Designing a helical minibinder against a bacterial MarR-type protein

An arginine on one of the target's helices stood out at this site, because residues from both helices of the starting binder gathered around it. The target was a bacterial HTH marR-type domain-containing protein, and the binder had 65 residues.

Target sequence: MSEPPPEPTSIGTWAKRYYYANRAAVEAVLRPHGLGSTQWAVLYELTTSGPTSQRDLGRVLHIERASLSGVVATLVRKGLVEQTPSETDQRQRLVMLTDAGRSVWKKLPDPFAEVRTVALEGVDAGEVATAIRVLERATAQVERHSFG

Starting binder: SKEEIKKYEEIADILYEAQKILADMLQKAKKEGSPKAKEINELGDKVEEATEKTLDLKYQAEFND

Computed backbone of the complex, before any changes:
Amino acid sequence: MSEPPPEPTSIGTWAKRYYYANRAAVEAVLRPHGLGSTQWAVLYELTTSGPTSQRDLGRVLHIERASLSGVVATLVRKGLVEQTPSETDQRQRLVMLTDAGRSVWKKLPDPFAEVRTVALEGVDAGEVATAIRVLERATAQVERHSFG
Amino acid sequence: SKEEIKKYEEIADILYEAQKILADMLQKAKKEGSPKAKEINELGDKVEEATEKTLDLKYQAEFND
């Protein structure tokens, strides 16, 4: 069955296109630094929140547990993070920055900010705010509605 | 295709498991002062590269789906 042409007002089509373009651009910004975007996000969270369990990292970053476990293992291998037993719950292991991780972090760009600057060049701030509000509200309404 | 996306997810999961094994092996090699630590770390770099490539292919498949 042939697909109809995309409608000019399709939020879903353009949100999908931007999401993938943005992801590719963020990865490109980070590639010279030897990092993936999810690795960057973990370092960001540990910098801002301090030691954090993998469960909490997954929840805050909206990353599935299996994928996050692999990303954390990569960061441990690279010497940028380490895991230690929690003082309050010995069954939990906290992920935290090493001294090397802190040093690397200070030299990293913010790839999301860099891509945002390029993406929104010449775009009115009011239009940006409207687009964000529309997407946020539309997402919430779809998530609340029972479609079946 | 959804089948293609699922296959790339399976490959990425396997590579993540390999990375966990290599991270453990590297920590033990460093603790023991083993001369193999450098080679284990280099293998981890290649597994990371393969993982990133697999994710790129998955995202391309999702974009075109």
């Amino acid at each position: 069955m042939s697909e109809p042409p995309p409608e000019p007002t399709s939020i879903g089509t353009w949100a999908k296109r931007y999401y993938y373009a943005n992801r590719a651009a963020v990865e490109a910004v980070l590639r010279p630094h030897g990092l993936g975007s999810t690795q960057w996000a973990v370092l960001y969270e540990l910098t801002t929140s301090g030691p954090t369990s993998q469960r909490d990292l997954g929840r805050v970053l909206h990353i599935e547990r299996a994928s996050l476990s692999g990303v954390v293992a990569t960061l441990v291998r690279k010497g940028l993070v380490e895991q230690t037993p929690s003082e309050t719950d010995q069954r939990q292991r906290l992920v935290m920055l090493t001294d090397a991780g802190r040093s690397v972090w200070k030299k990293l760009p913010d790839p999301f900010a860099e891509v945002r600057t390029v993406a929104l060049e010449g775009v009115d701030a009011g239009e940006v705010a409207t687009a964000i509000r529309v997407l946020e509200r539309a997402t919430a309404q779809v998530e609340r509605h029972s479609f079946g | 295709s959804k089948e293609e996306i699922k296959k790339y997810e399976e490959i990425a999961d396997i590579l993540y498991e390999a990375q966990k094994i290599l991270a453990d092996m590297l920590q033990k090699a460093k603790k023991e002062g083993s001369p193999k630590a450098k080679e284990i770390n280099e293998l981890g770099d290649k597994v990371e590269e393969a993982t990133e490539k697999t994710l790129d292919l998955k995202y391309q498949a999702e974009f075109n789906d």

All structures and effects on binding described here came from computation, and none was measured in an experiment.

That arginine, Arg77, was contacted at the start by the binder's Gln19, Leu26, Asn41, Gly44, Asp45 and Glu48. The binder's first helix lay along the target's surface from Ser67 to Arg77, while the far end of its second helix reached the target's Lys16, Arg17, Tyr20 and Arg23. A script made each mutant from the working design, meaning the best design up to that point, and the two were then compared.

Mutant 1. Ala23, in the binder's first helix, was changed to Leu. The alanine had rested against the target's Ala73 alone. The predicted effect was positive, and the mutant became the working design. Leucine kept that contact and also reached the target's Val76 and Arg77, probably covering nonpolar surface that a methyl group was too short to reach.

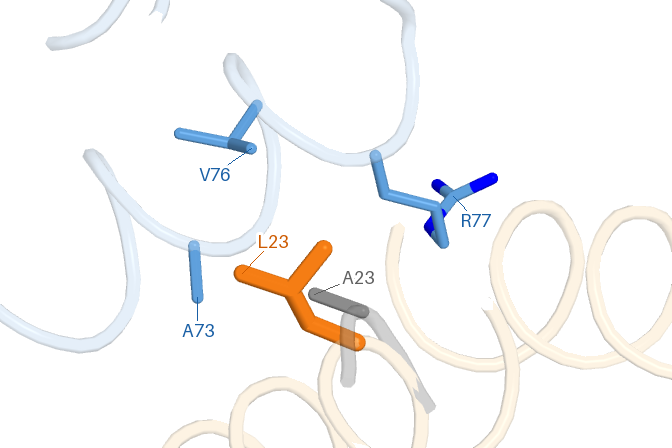
Ala23 to Leu beside Ala73, Val76 and Arg77, with the old side chain in gray, the new one in orange and the target's residues in blue. The close-ups each come from a single predicted structure, whose polar contacts are dashed; a bond that most other predictions lack is treated as absent in the text.

Mutant 2. The change was Tyr59 to Glu, in the second helix, where the tyrosine lay against the target's Tyr20 and Arg23 and hydrogen-bonded to the latter. The mutant scored about level with the working design, so Tyr59 stayed. Glutamate kept only the contact with Tyr20, which suggested that the interaction with Arg23 contributed little at this stage.

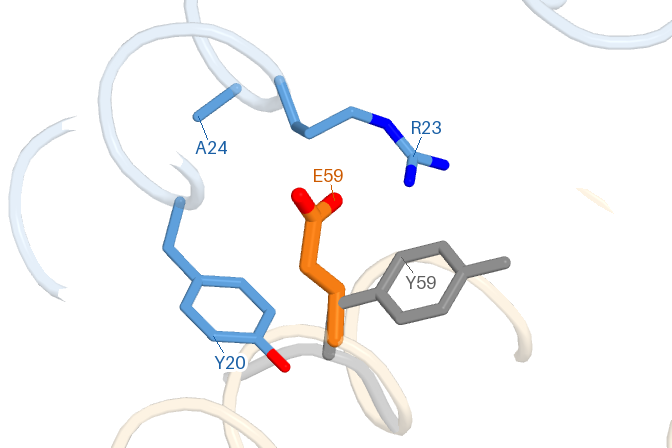
Tyr59 to Glu, with the target's Tyr20, Arg23 and Ala24.

Mutant 3. The binder's Lys20, which ran across the target's Ser69, Gly70 and Ala73, was changed to Tyr. This scored below the working design and was dropped. The ring only grazed Ser69 and Ala73, and the binder's neighboring Gln19 lost its packing against Ala73, Thr74 and Arg77. A bulky, rigid group may have fitted these small residues less well than a flexible chain.

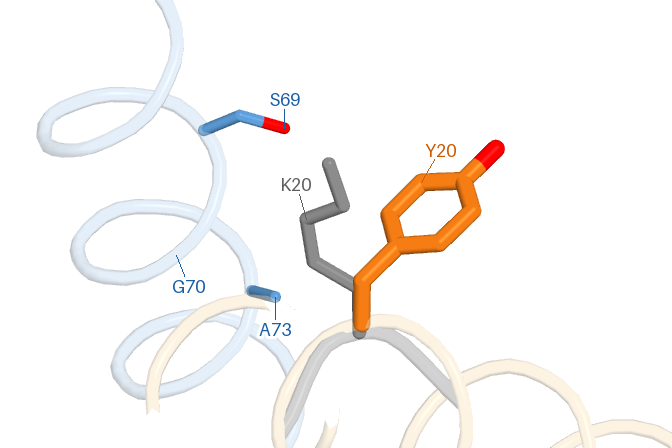
Lys20 to Tyr, with the target's Ser69, Gly70 and Ala73.

Mutant 4. Asp45 to Phe replaced a second-helix residue that formed a salt bridge with the target's Arg77. The predicted effect was strongly negative, and Asp45 was retained. Phenylalanine lay against the target's Arg77 and Lys78, while the binder's Gln19 lost packing on Ala73 and Arg77. The ring could not balance the positive charge there, the likely reason it was a poor substitute for a carboxylate.

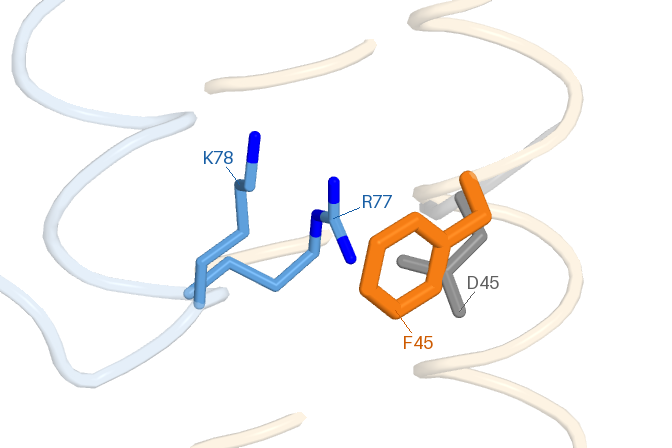
Asp45 to Phe, with the target's Arg77 and Lys78.

Mutant 5. Two changes were made near the binder's C-terminus, Glu62 to Arg and Asp65 to Asn. Glu62 had packed against and hydrogen-bonded to the target's Tyr20, and had a backbone hydrogen bond with its Lys16, which Asp65 only brushed. The pair scored below the working design and was discarded. Arg62 kept the packing but neither hydrogen bond, and Asn65 remained marginal. The lost bonds or the more positive charge near Lys16 could have been responsible, but the two changes could not be separated.

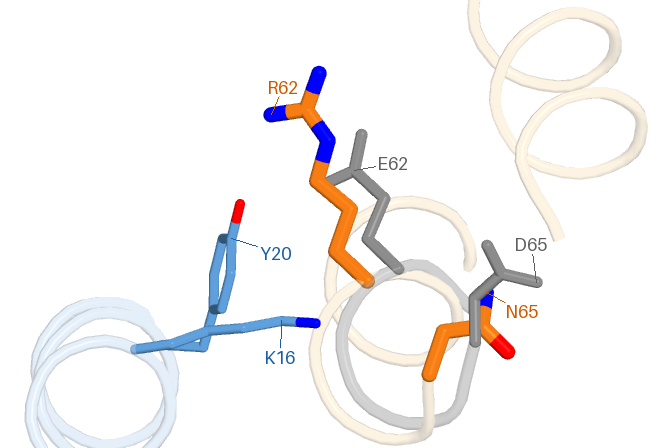
Glu62 to Arg and Asp65 to Asn, with the target's Lys16 and Tyr20.

Mutant 6. This combined Gln19 to Asn in the first helix with Glu52 to Gln in the second. Gln19 had contacted the target's Ala73, Thr74 and Arg77, with a hydrogen bond to the arginine, and Glu52 sat near the like charge of the target's Glu27. The predicted effect was neutral, and neither change was kept. The shorter Asn19 hydrogen-bonded to Thr74 instead, and Gln52 lightly touched the target's Glu27, Gly36 and Gln39. Either both changes mattered little or they offset each other.

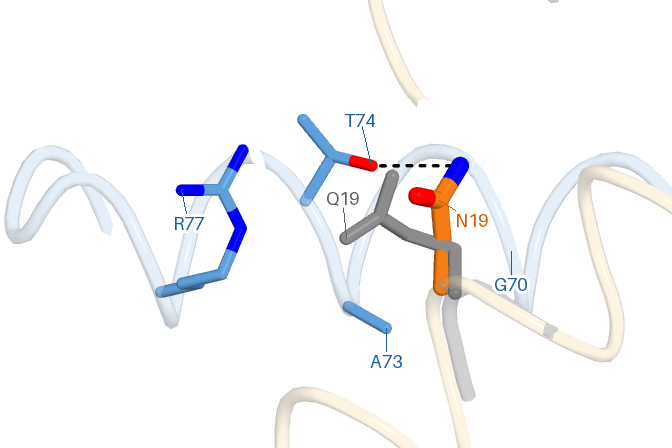
Gln19 to Asn, with the target's Gly70, Ala73, Thr74 and Arg77.

Mutant 7. Glu62 to Gly was paired with Phe63 to Met, at the end of the second helix. Glu62 had hydrogen bonds to the target's Lys16 and Tyr20, and Phe63 lay on its Arg17 and Tyr20. The mutant scored above the working design and replaced it. Gly62 hardly touched Tyr20, while Met63 settled against Tyr20 and Ala21. The binder also gained contacts from Tyr59 to the target's Ala24, from Asp13 to Ser67 (a hydrogen bond) and from Asp65 to Lys16 (a salt bridge), although Gln19 lost some packing. The helix end may have seated better, but this mutant alone could not credit either change.

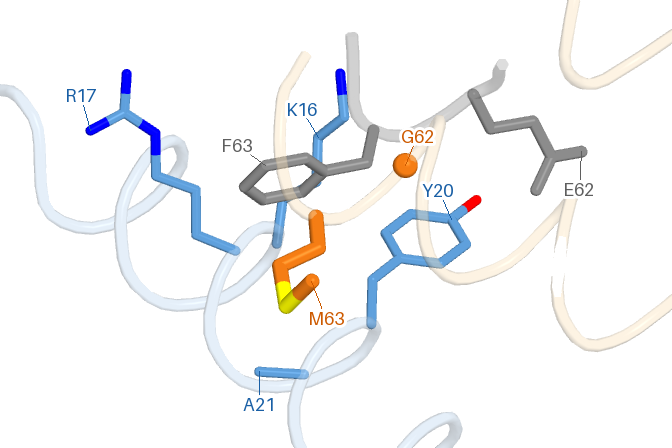
Phe63 to Met and Glu62 to Gly, with the target's Lys16, Arg17, Tyr20 and Ala21.

Mutant 8. Lys20 to Glu reversed the charge of the binder residue lying over the target's Ser69, Gly70 and Ala73. There was no clear predicted effect, and the lysine stayed. Glutamate contacted only Ser69, to which it hydrogen-bonded. Taken with the tyrosine result, this suggested that a flexible polar chain mattered more here than the sign of its charge.

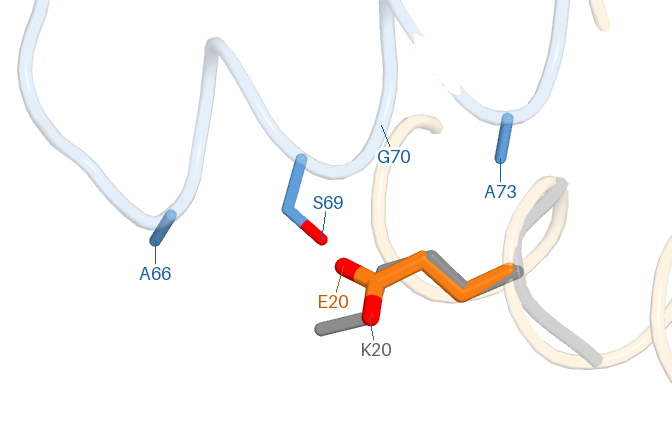
Lys20 to Glu, with the target's Ala66, Ser69, Gly70 and Ala73.

Mutant 9. The binder's Leu23, in contact with the target's Ala73, Val76 and Arg77, was changed to Phe. The result scored far below the working design and was set aside. The ring touched Ala73 and Val76 but no longer Arg77, and the binder's Gln19 came away from Thr74. Phenylalanine was probably too large or too flat for the space that leucine occupied.

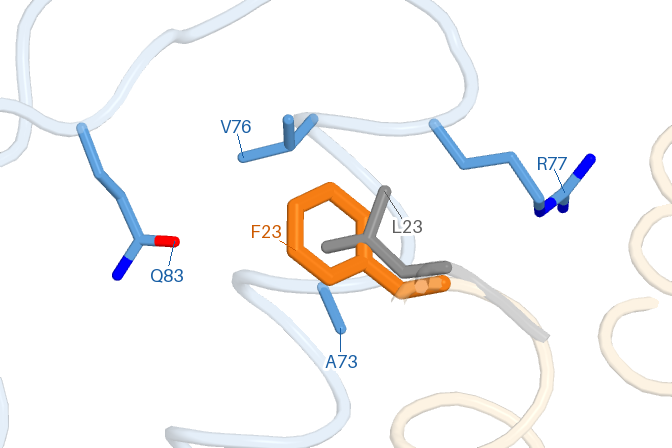
Leu23 to Phe, with the target's Ala73, Val76, Arg77 and Gln83.

Mutant 10. Asp65 to Ala altered the binder's last residue, which sat beyond the second helix and formed a salt bridge with the target's Lys16. The predicted effect was positive, and Ala65 entered the working design. Alanine made only a glancing contact with Lys16, while the binder's Tyr59 regained a hydrogen bond to the target's Arg23. A salt bridge at a mobile chain end may have been worth little, though the contacts did not fully explain the gain.

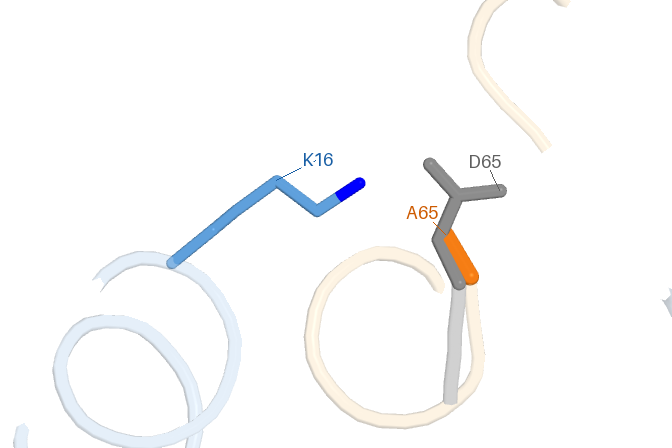
Asp65 to Ala, with the target's Lys16.

Mutant 11. Asp13 to Glu, in the first helix, came with Ala65 to Met. The old residues had only lightly touched the target's Ser67 and Lys16, respectively. Together the changes scored below the working design, and both were dropped. Glu13 found no consistent partner, and Met65 lay against Lys16. These contacts gave no clear reason for the decline, which could have come from either change.

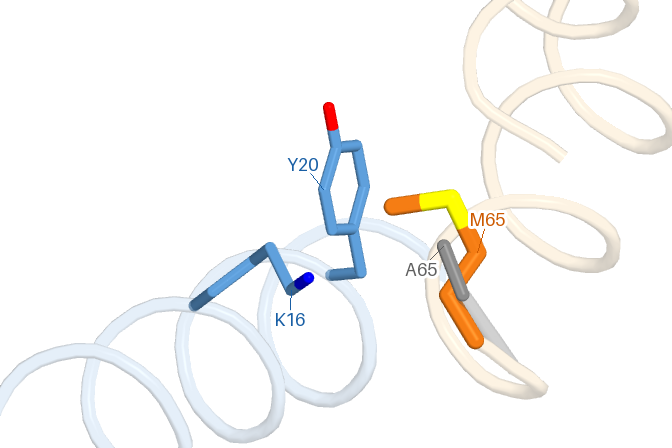
Ala65 to Met, with the target's Lys16 and Tyr20.

Mutant 12. Leu23 to Asn put a polar side chain at the binder position that met the target's Ala73, Val76 and Arg77. The predicted effect was sharply negative, so leucine remained. Asparagine touched all three residues and even added a hydrogen bond to the backbone of Arg77. The likely cost was placing an amide against nonpolar surface, which one hydrogen bond did not repay.

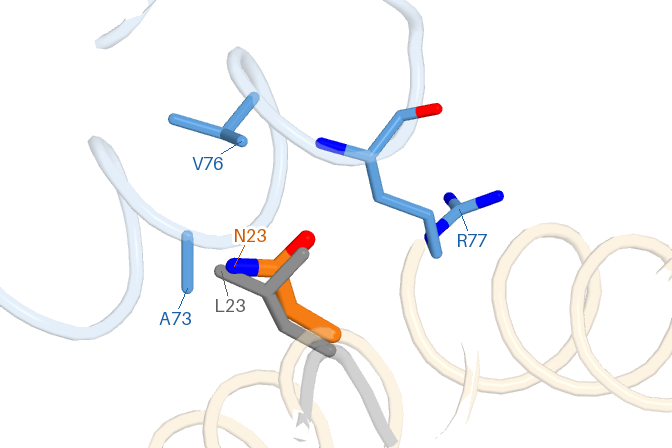
Leu23 to Asn, with the target's Ala73, Val76 and Arg77.

Mutant 13. The binder's Glu39, a second-helix residue with no lasting target contact, was changed to Lys. It scored about the same as the working design and was not adopted. Lysine found no partner either, so the charge reversal was presumably too far from the interface to matter.

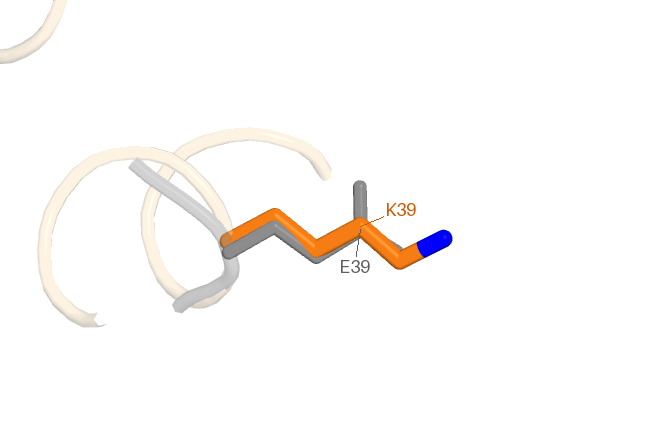
Glu39 to Lys, with no target residue near enough to be drawn.

Mutant 14. Gly44 to Ala and Gln60 to Ser were both in the second helix. Gly44 had a backbone hydrogen bond with the target's Arg77, and Gln60 just reached its Ala24. The mutant fell far below the working design in the prediction and was discarded. Ala44 pressed against Arg77, and Ser60 had no regular contact. Arg77 lost its hydrogen bond at position 44, along with those to the binder's Gln19 and the backbone of Asn41. The added methyl group plausibly crowded the arginine, although it was never tested without Ser60.

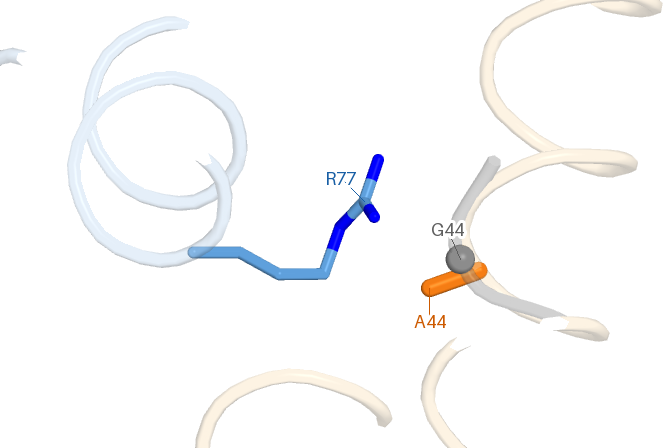
Gly44 to Ala, with the target's Arg77.

Mutant 15. Gly62 to Glu restored the binder's starting residue where glycine only skimmed the target's Lys16 and Tyr20. The predicted effect was negligible, and glycine stayed. Glutamate recovered its hydrogen bonds to both residues. However, the binder's Asp56 lost a salt bridge with the target's Arg31, Tyr59 left Glu27 and Met63 left Ala21, so gains and losses may have canceled. The tie suggested that mutant 7 owed more to Met63 than to Gly62.

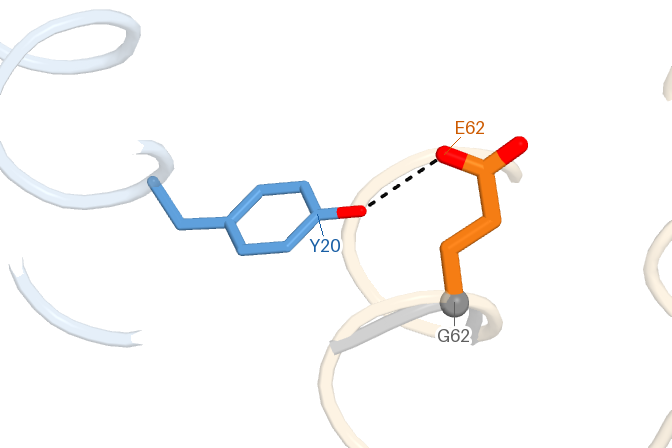
Gly62 to Glu beside the target's Tyr20, with the old binder laid onto the new pose.

Mutant 16. Asn41 to Tyr was combined with Glu48 to Asp, both in the second helix. Asn41 had hydrogen-bonded to the target's Arg77 through side chain and backbone. Glu48 had salt bridges with Arg77 and Lys78, a hydrogen bond to the target's Gln39 and a contact with Thr74. The predicted effect was negative, and the pair was not kept. Tyr41 traded the side-chain hydrogen bond for packing, the shorter Asp48 bridged to Lys78 but not Arg77, and the binder's Leu26 lost touch with Arg77. Each change removed a polar partner of the arginine, so either may have contributed.

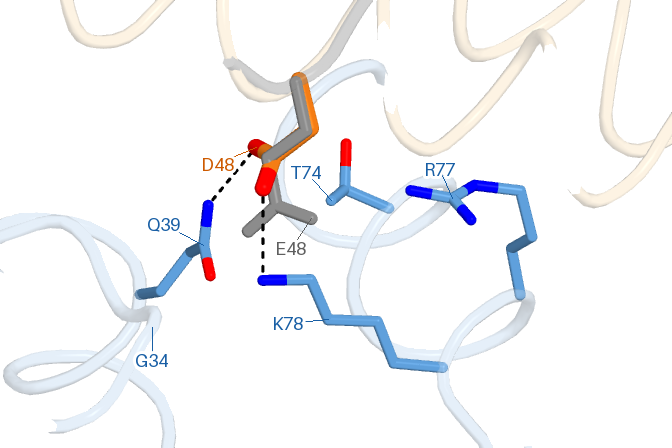
Glu48 to Asp, with the target's Gly34, Gln39, Thr74, Arg77 and Lys78.

Mutant 17. The binder's Gly62, in faint contact with the target's Lys16 and Tyr20, was changed to Met. This scored below the working design, which kept its glycine. Methionine lay against Tyr20 without hydrogen-bonding to it, as arginine had in mutant 5. A long side chain here may have needed glutamate's hydrogen bonds or charge to offset its bulk.

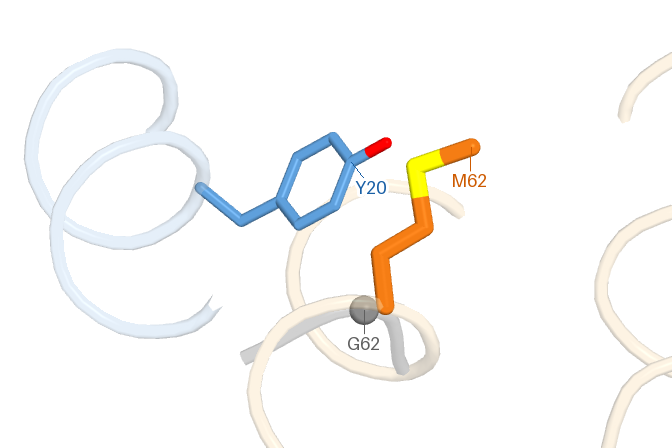
Gly62 to Met, with the target's Tyr20.

Mutant 18. Glu52 to Lys reversed a second-helix charge that sat close to the target's Glu27. The mutant scored on a par with the working design and was not carried forward. Lysine formed no salt bridge with Glu27 and only brushed the target's Gly34, Leu35 and Gly36, while the binder's Tyr59 lost its hydrogen bond to Arg23. The apparent repulsion had probably cost little.

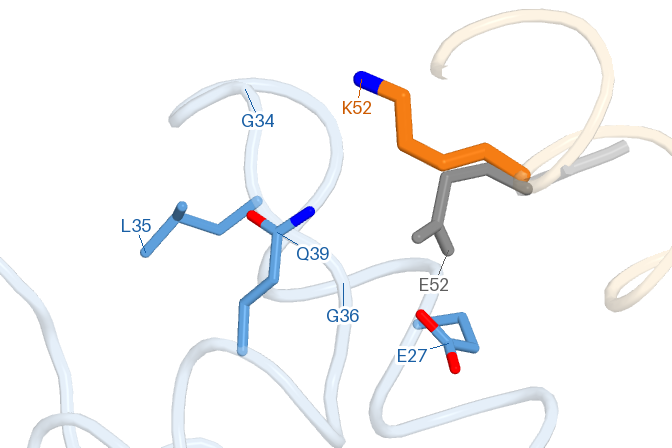
Glu52 to Lys, with the target's Glu27, Gly34, Leu35, Gly36 and Gln39.

The best design overall was mutant 10, which carried Ala23 to Leu, Glu62 to Gly, Phe63 to Met and Asp65 to Ala. It scored far above the starting binder, and its interface was predicted with confidence.

Final binder: SKEEIKKYEEIADILYEAQKILLDMLQKAKKEGSPKAKEINELGDKVEEATEKTLDLKYQAGMNA

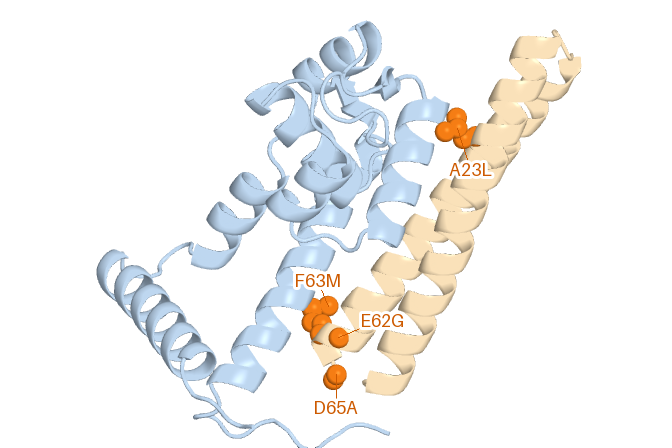
The whole final complex, with the target in pale blue, the binder in pale orange and the side chains that differ from the start as orange spheres.

Above all, the predictions favored a binder that surrounded the target's Arg77 with polar partners and left it room. That meant an acid at binder position 45 and, on the evidence of paired changes, Asn41, Gly44 and the long reach of Glu48. Next to these, position 23 needed a medium-sized aliphatic side chain against the target's Ala73, Val76 and Arg77, with leucine ahead of alanine and far ahead of phenylalanine or asparagine. Position 20 accepted a flexible polar chain of either charge. The binder's Tyr16, over the target's Ser67, Gly70 and Val71, and its Leu26, against Arg77, were part of the interface but were never varied.

At the other end of the site, the predictions favored Met63 against the target's Tyr20 and Ala21, together with glycine or glutamate at binder position 62 and alanine over aspartate at 65. Tyr59 contacted this patch, though glutamate had done about as well early on, and charge reversals at binder positions 39 and 52 made little difference. The changes to avoid were aromatic rings at binder positions 20, 23 and 45, a polar amide at 23, methionine at 62 and, probably, anything that crowded Arg77 or took away the polar partners supplied by the second helix.